# Fitting a minibinder to a PTS EIIB domain

How can a small helical protein grip a surface that mixes greasy side chains, glycine-rich backbone and positively charged arginines? That is the problem posed by this site on a PTS EIIB type-2 domain-containing protein from Thermoprotei. All structures and binding effects here are computed; none comes from an experiment.

Target: MKKPLKIVAVCGMGMGTVFLIKSNVERVLSELKVPAEVIATNISSLSTGPDVDIIVASVDFEQQLKGRGTRVVLLKNILDREELKQKLMPILKELGYLS

Starting binder, 66 residues: QRLEEIIKAFFKFFYEAFELFEELFKSAKNNSKEREEYERAFEEFQQEMFDFFKKIILLEEKLLLQ

The predicted pose of the binder on its target:
């Protein structure tokens, strides 16, 4: 069994909205059968230690996330599950979690 | 105007968020742990929405005083 990916989802809104984003990421990964631990937080609480594999965020945060060395998925619509899936799949293939 | 466009964008976002919460509540059905978790998240979301409208009201008042 592969090691669960650690994914952090970031939003500029409050924790109710952050929960929705977390739920969307979890649903997509479950649909793709990719093991993962999903943490959702706001940008002010973001910690990107070496154990974070992927950051999912709105395009509005691109500049704040630049240069971190962690893979970043930038979404035009943070609530759009199909956009999330399409942007996540190439990264998951590159990391060996999808064929 | 620009303020009107910001309000319209936020209403669209809130509508989409309400749809997602509706999906979550339907998926939970009788699972009391999931429902409690979703209810807590929904209450926080409602507060976020009210806080947004408070900020809009304050901004409008500031513009009128100029």

The binder meets the target with two helices. Each trial edits the best design so far and is compared with it. Target residues are marked as such; all others are the binder's.

## Trial 1

Q: F13 touches target T17 and L79, E37 touches target F19, and E48 hydrogen-bonds to the target's M15–T17 backbone and T17 side chain. With F13W, E37R and E48Q, would predicted binding get stronger?

A: No, it would weaken greatly, with no reliable bound structure. Losing the charge at 48 may matter, but the edits cannot be separated.

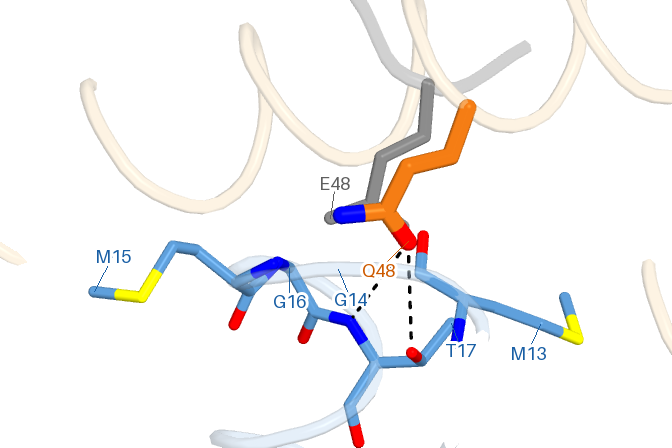
E48Q near target M13–T17, with the old side chain gray, the new one orange and target residues blue. Dashes in these pictures mark polar contacts in a single prediction; the description keeps to bonds found in a majority of the models.

## Trial 2

Q: E23 forms salt bridges with target R27 and R81, while L24 rests against target F19. Would E23Q with L24F help or hurt the modelled interaction?

A: Hurt, badly; the binder has no dependable placement. Glutamine cannot form salt bridges, and phenylalanine may crowd target F19.

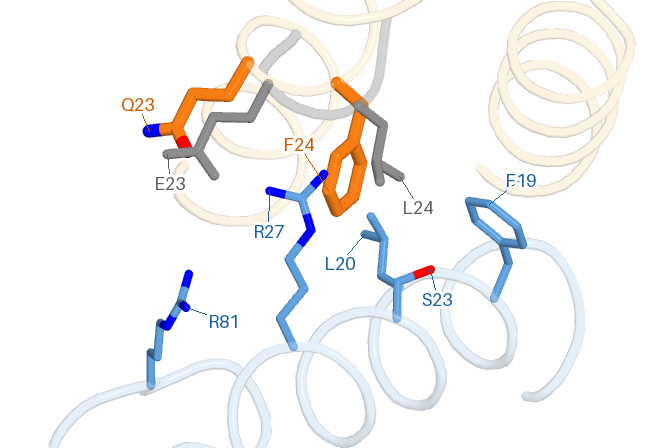
E23Q and L24F near target F19, R27 and R81.

## Trial 3

Q: E16 grazes target N77 and L79, Y38 contacts target F19, and E48 holds the target's backbone. In the prediction, do E16S, Y38R and E48K help or hurt?

A: They hurt greatly, leaving the complex uncertain. One suspect is lysine, which cannot accept hydrogen bonds from backbone NH groups.

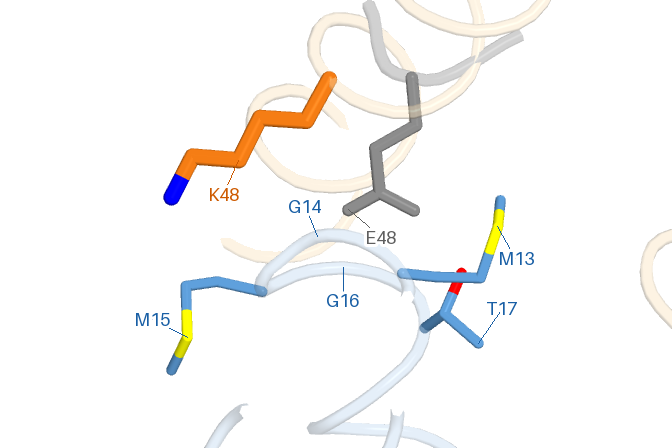
E48K laid onto the earlier design's pose, near target M13–T17.

## Trial 4

Q: Binder L20, in the first helix, lies against target L20 and L79. Is L20Q predicted to strengthen or weaken binding?

A: To strengthen it, and the edit is kept. Q20 retains those contacts, reaches target R81, and hydrogen-bonds to target N24 and the L79 backbone. F13 also gains contact with target I78. The amide probably satisfies polar groups that leucine could not.

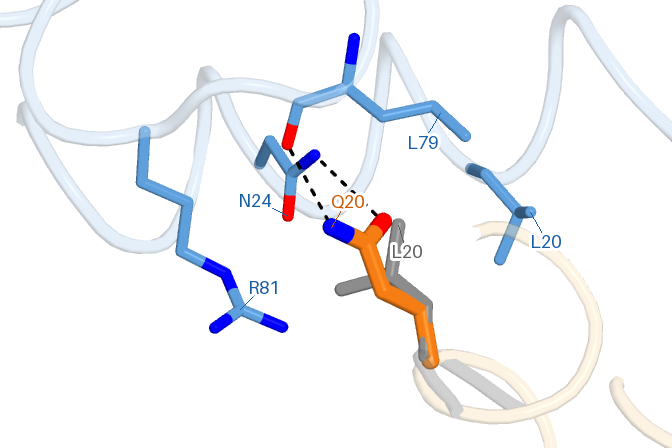
L20Q among target L20, N24, L79 and R81.

## Trial 5

Q: On the second helix, E37 and A41 touch target F19, and E44 skims target M15 and G16. Are E37Y, A41W and E44M expected to increase affinity?

A: No; a large decrease is expected, and no trustworthy complex emerges. Two added aromatics may overfill the space around target F19.

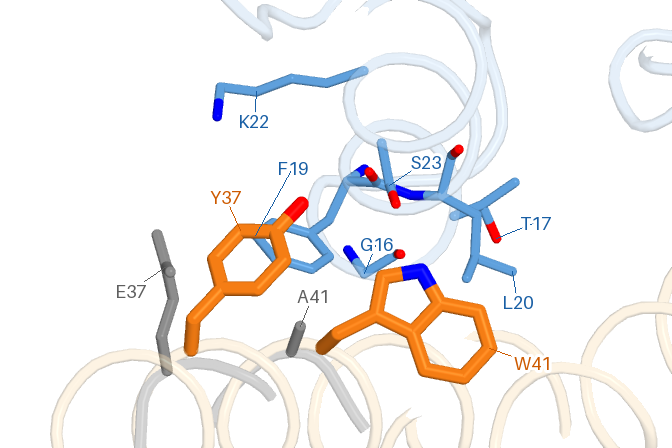
E37Y and A41W laid onto the earlier design's pose, near target F19, K22 and S23.

## Trial 6

Q: E16 now hydrogen-bonds to target N77, and A41 sits against target F19. Do E16W and A41F reduce predicted binding?

A: Yes, sharply, and the binder's position becomes doubtful. Either ring could be too bulky, and the acid that bonded to target N77 is gone.

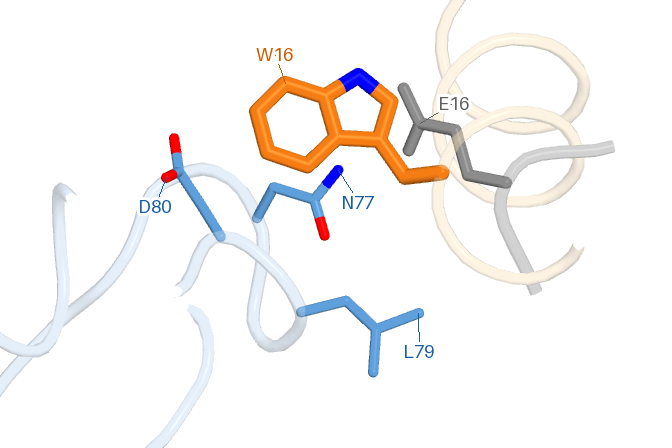
E16W near target N77, L79 and D80.

## Trial 7

Q: F13 contacts target M13, T17, I78 and L79, while E48 holds the target's M15–T17 backbone. Would F13W with E48I strengthen modelled binding?

A: No, it would weaken greatly, with no credible docking. Isoleucine's side chain cannot hydrogen-bond, and tryptophan may not fit.

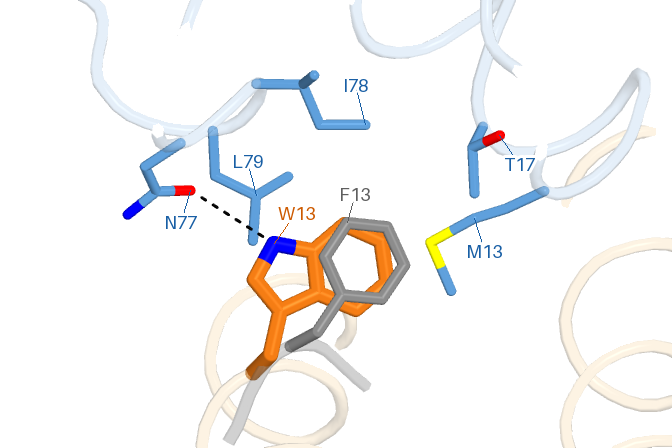
F13W near target M13, T17, I78 and L79.

## Trial 8

Q: Q20 bonds to target N24 and the L79 backbone. Would Q20Y help or hurt the predicted interaction?

A: Hurt, severely; this edit alone leaves no reliable complex. Despite its hydroxyl, tyrosine is probably too large and rigid to reproduce the amide's bonds.

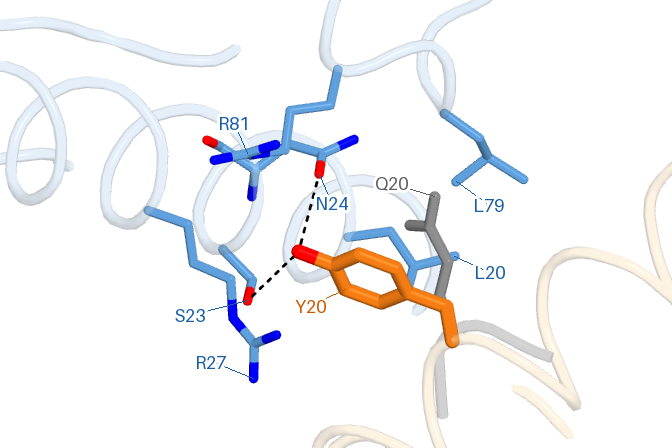
Q20Y near target L20, N24, L79 and R81.

## Trial 9

Q: E19 and S27 have no lasting target contact, and E44 only brushes target M15 and G16. Do E19R, S27E and E44N help or hurt predicted binding?

A: They help, and all are carried forward. E27 forms a salt bridge with target R27, while E23 gives up its own and keeps target R81. E16 trades its bond to target N77 for contact with target L79, and N44 remains marginal. The new bridge may explain the gain despite R19 lying near the like-charged target R81, but no edit is isolated.

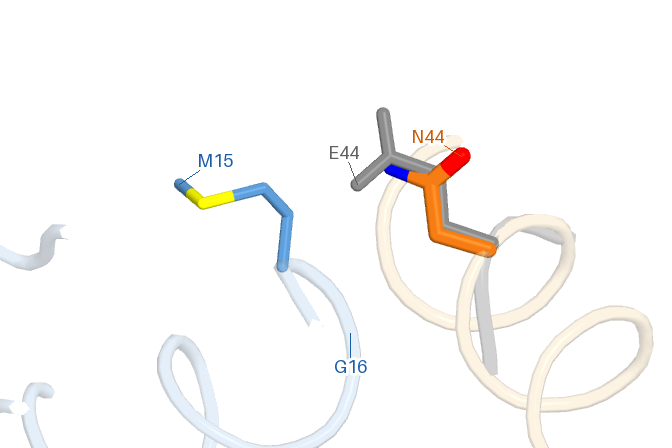
E44N beside target M15 and G16.

## Trial 10

Q: Q20 bonds to target N24 and L79, whereas F52 has no steady partner. Is Q20F with F52R predicted to strengthen or weaken binding?

A: To weaken it greatly, with no convincing placement. This fits the tyrosine result at 20, though F52R may contribute.

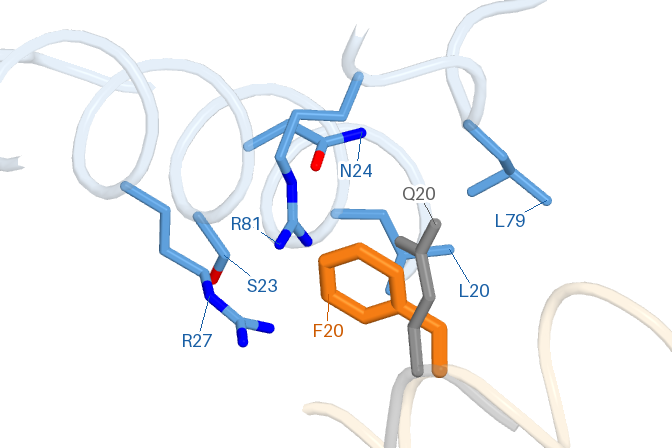
Q20F near target L20, N24, L79 and R81.

## Trial 11

Q: A17 lightly touches target L20 and L79, and E23 pairs with target R81. Are A17D and E23V expected to increase affinity?

A: No; a steep decrease is expected, and the bound structure is uncertain. Plausible costs are a charge placed beside leucines and a lost salt bridge.

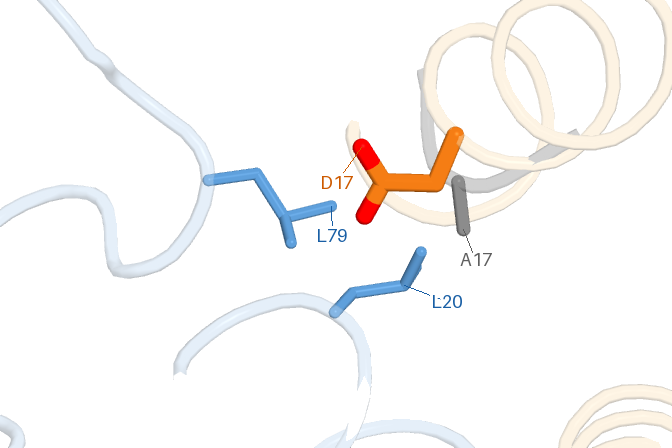
A17D laid onto the earlier design's pose, near target L20 and L79.

## Trial 12

Q: Y38 leans on target F19, and E48 bonds to the target's M15–T17 backbone. Do Y38R and E48P reduce computed binding?

A: Yes, greatly; no dependable complex is found. Proline removes the carboxylate and may bend the helix, while arginine replaces an aromatic contact.

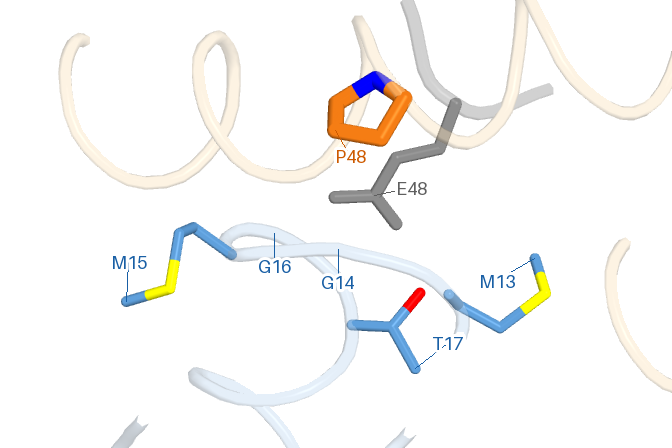
E48P laid onto the earlier design's pose, near target M13–T17.

## Trial 13

Q: F13 touches target T17, I78 and L79, Q20 bonds to target N24 and L79, and L24 meets target F19. Would F13L, Q20L and L24I strengthen predicted binding?

A: No, it would weaken greatly, leaving the placement unresolved. Q20L undoes an earlier gain, but the other edits may share the cost.

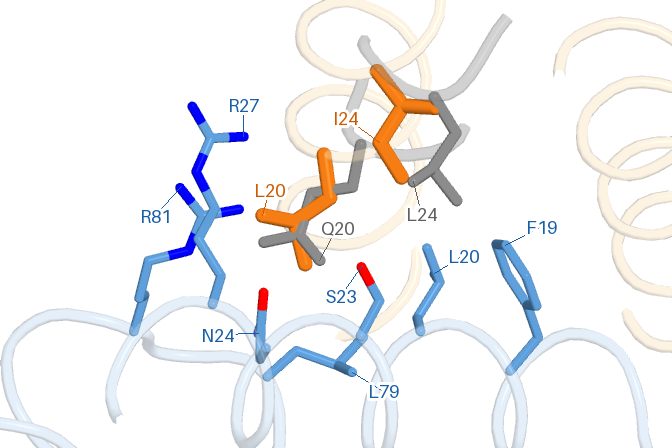
Q20L and L24I near target F19, L20, N24 and L79.

## Trial 14

Q: E16 contacts target L79, F21 target L20, and A41 target F19. Would E16M, F21M and A41F help or hurt the modelled interaction?

A: Hurt, greatly, with no reliable fit. Every trial enlarging A41 has fared badly, suggesting limited room, though other edits always came along.

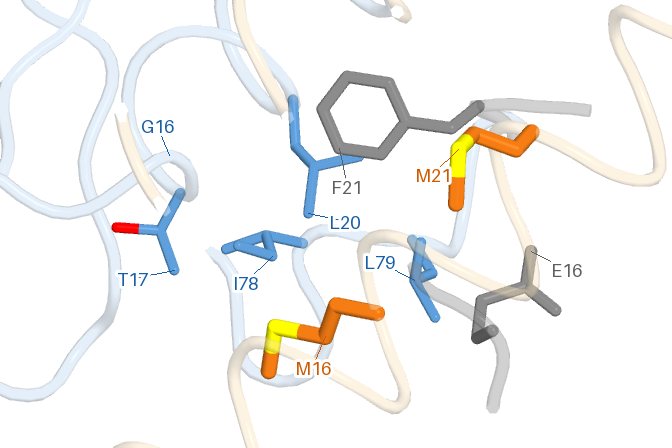
E16M and F21M near target T17, L20 and L79.

## Trial 15

Q: F13 lies against target T17, I78 and L79, and A17 grazes target L20 and L79. In the model, do F13L and A17G help or hurt?

A: They help, and both are kept. L13 touches target M13, I78 and L79, while G17 remains marginal. F10 loses target M13, and Q20 stops nestling against target L79 but keeps its hydrogen bonds. Smaller residues may let the helix settle better; the contacts alone do not explain the gain.

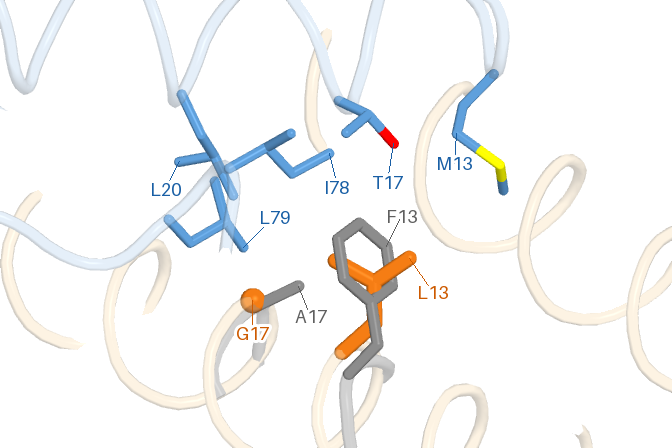
F13L and A17G near target M13, T17, L20, I78 and L79.

## Trial 16

Q: R19 sits near target R81, and Q20 bonds to target N24 and L79. Is R19E with Q20V predicted to strengthen or weaken binding?

A: To weaken it greatly. E19 has no steady contact, V20 touches only target L20, and L13 loses target I78. The missing hydrogen bonds probably outweigh any relief from charge repulsion.

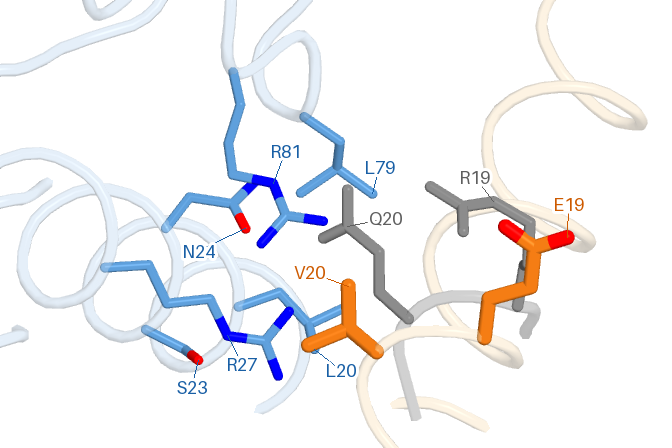
Q20V and R19E near target L20, N24, L79 and R81.

## Trial 17

Q: D51, on the second helix, has no lasting target contact. Is D51A expected to increase affinity?

A: No; essentially no change is expected, and the edit is not kept. Alanine finds no partner either, which likely explains why.

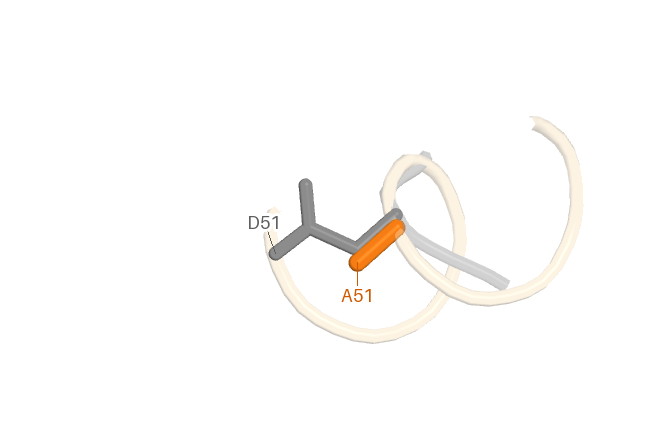
D51A, with no target residue close enough to draw.

## Trial 18

Q: K26, on the first helix, makes no steady target contact. Does K26E reduce predicted binding?

A: No, binding holds about level, and the edit is left out. E26 is also unpaired, suggesting that an added acid needs a partner within reach.

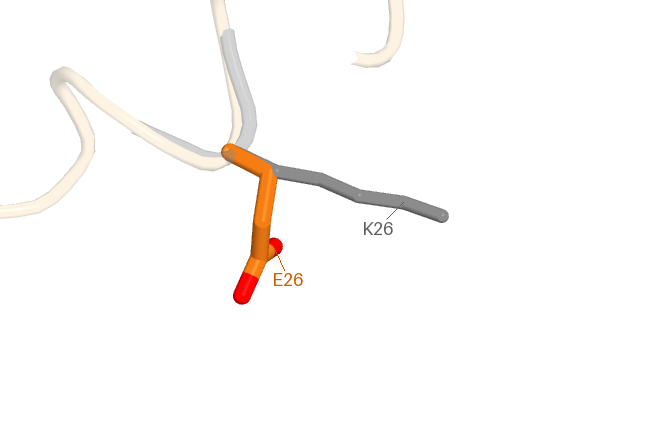
K26E, with no target residue near enough to show.

## Trial 19

Q: F21 touches target L20, E37 touches target F19, and E48 holds the target's M15–T17 backbone. Would F21A, E37R and E48Q strengthen predicted binding?

A: No, it would weaken greatly, with no trustworthy complex. Alanine gives up hydrophobic surface, and neutral glutamine probably grips backbone NH groups less well; neither effect is isolated.

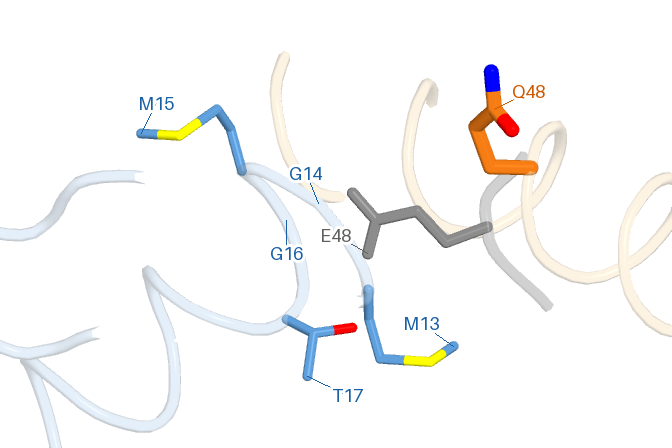
E48Q laid onto the earlier design's pose, near target M13–T17.

## What the target wants

The best design overall comes from trial 15 and carries F13L, A17G, E19R, L20Q, S27E and E44N. Its modelled interface is confident, and its predicted binding is far better than the starting binder's.

Final binder: QRLEEIIKAFFKLFYEGFRQFEELFKEAKNNSKEREEYERAFENFQQEMFDFFKKIILLEEKLLLQ

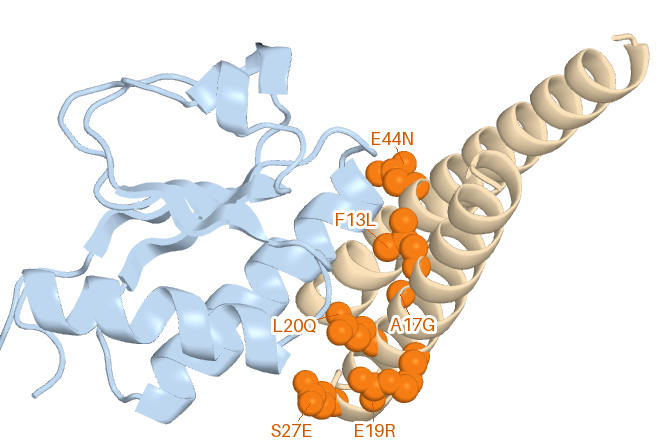
The final complex, with the target pale blue, the binder pale orange and side chains differing from the start as orange spheres.

The predictions most clearly favor glutamine at binder position 20, bonding to target N24 and the L79 backbone. They also favor glutamate at 48, where the target's M15–T17 backbone opens a helix, and glutamates at 23 and 27 facing target R81 and R27, although those positions were never edited alone.

Hydrophobic contacts carry much of the rest: L13 against target M13, I78 and L79; F21 against target L20; L24, Y38 and A41 around target F19; F45 over target G16 and T17; and F52 beside target M13. Leucine at 13 is favored together with glycine at 17.

The predictions argue against aromatic or aliphatic replacements for Q20 and, less certainly, against tryptophan at 13, bulk at 41, or removing the acids at 23 and 48. The edits tried at 26 and 51, which lack target contacts, make little predicted difference.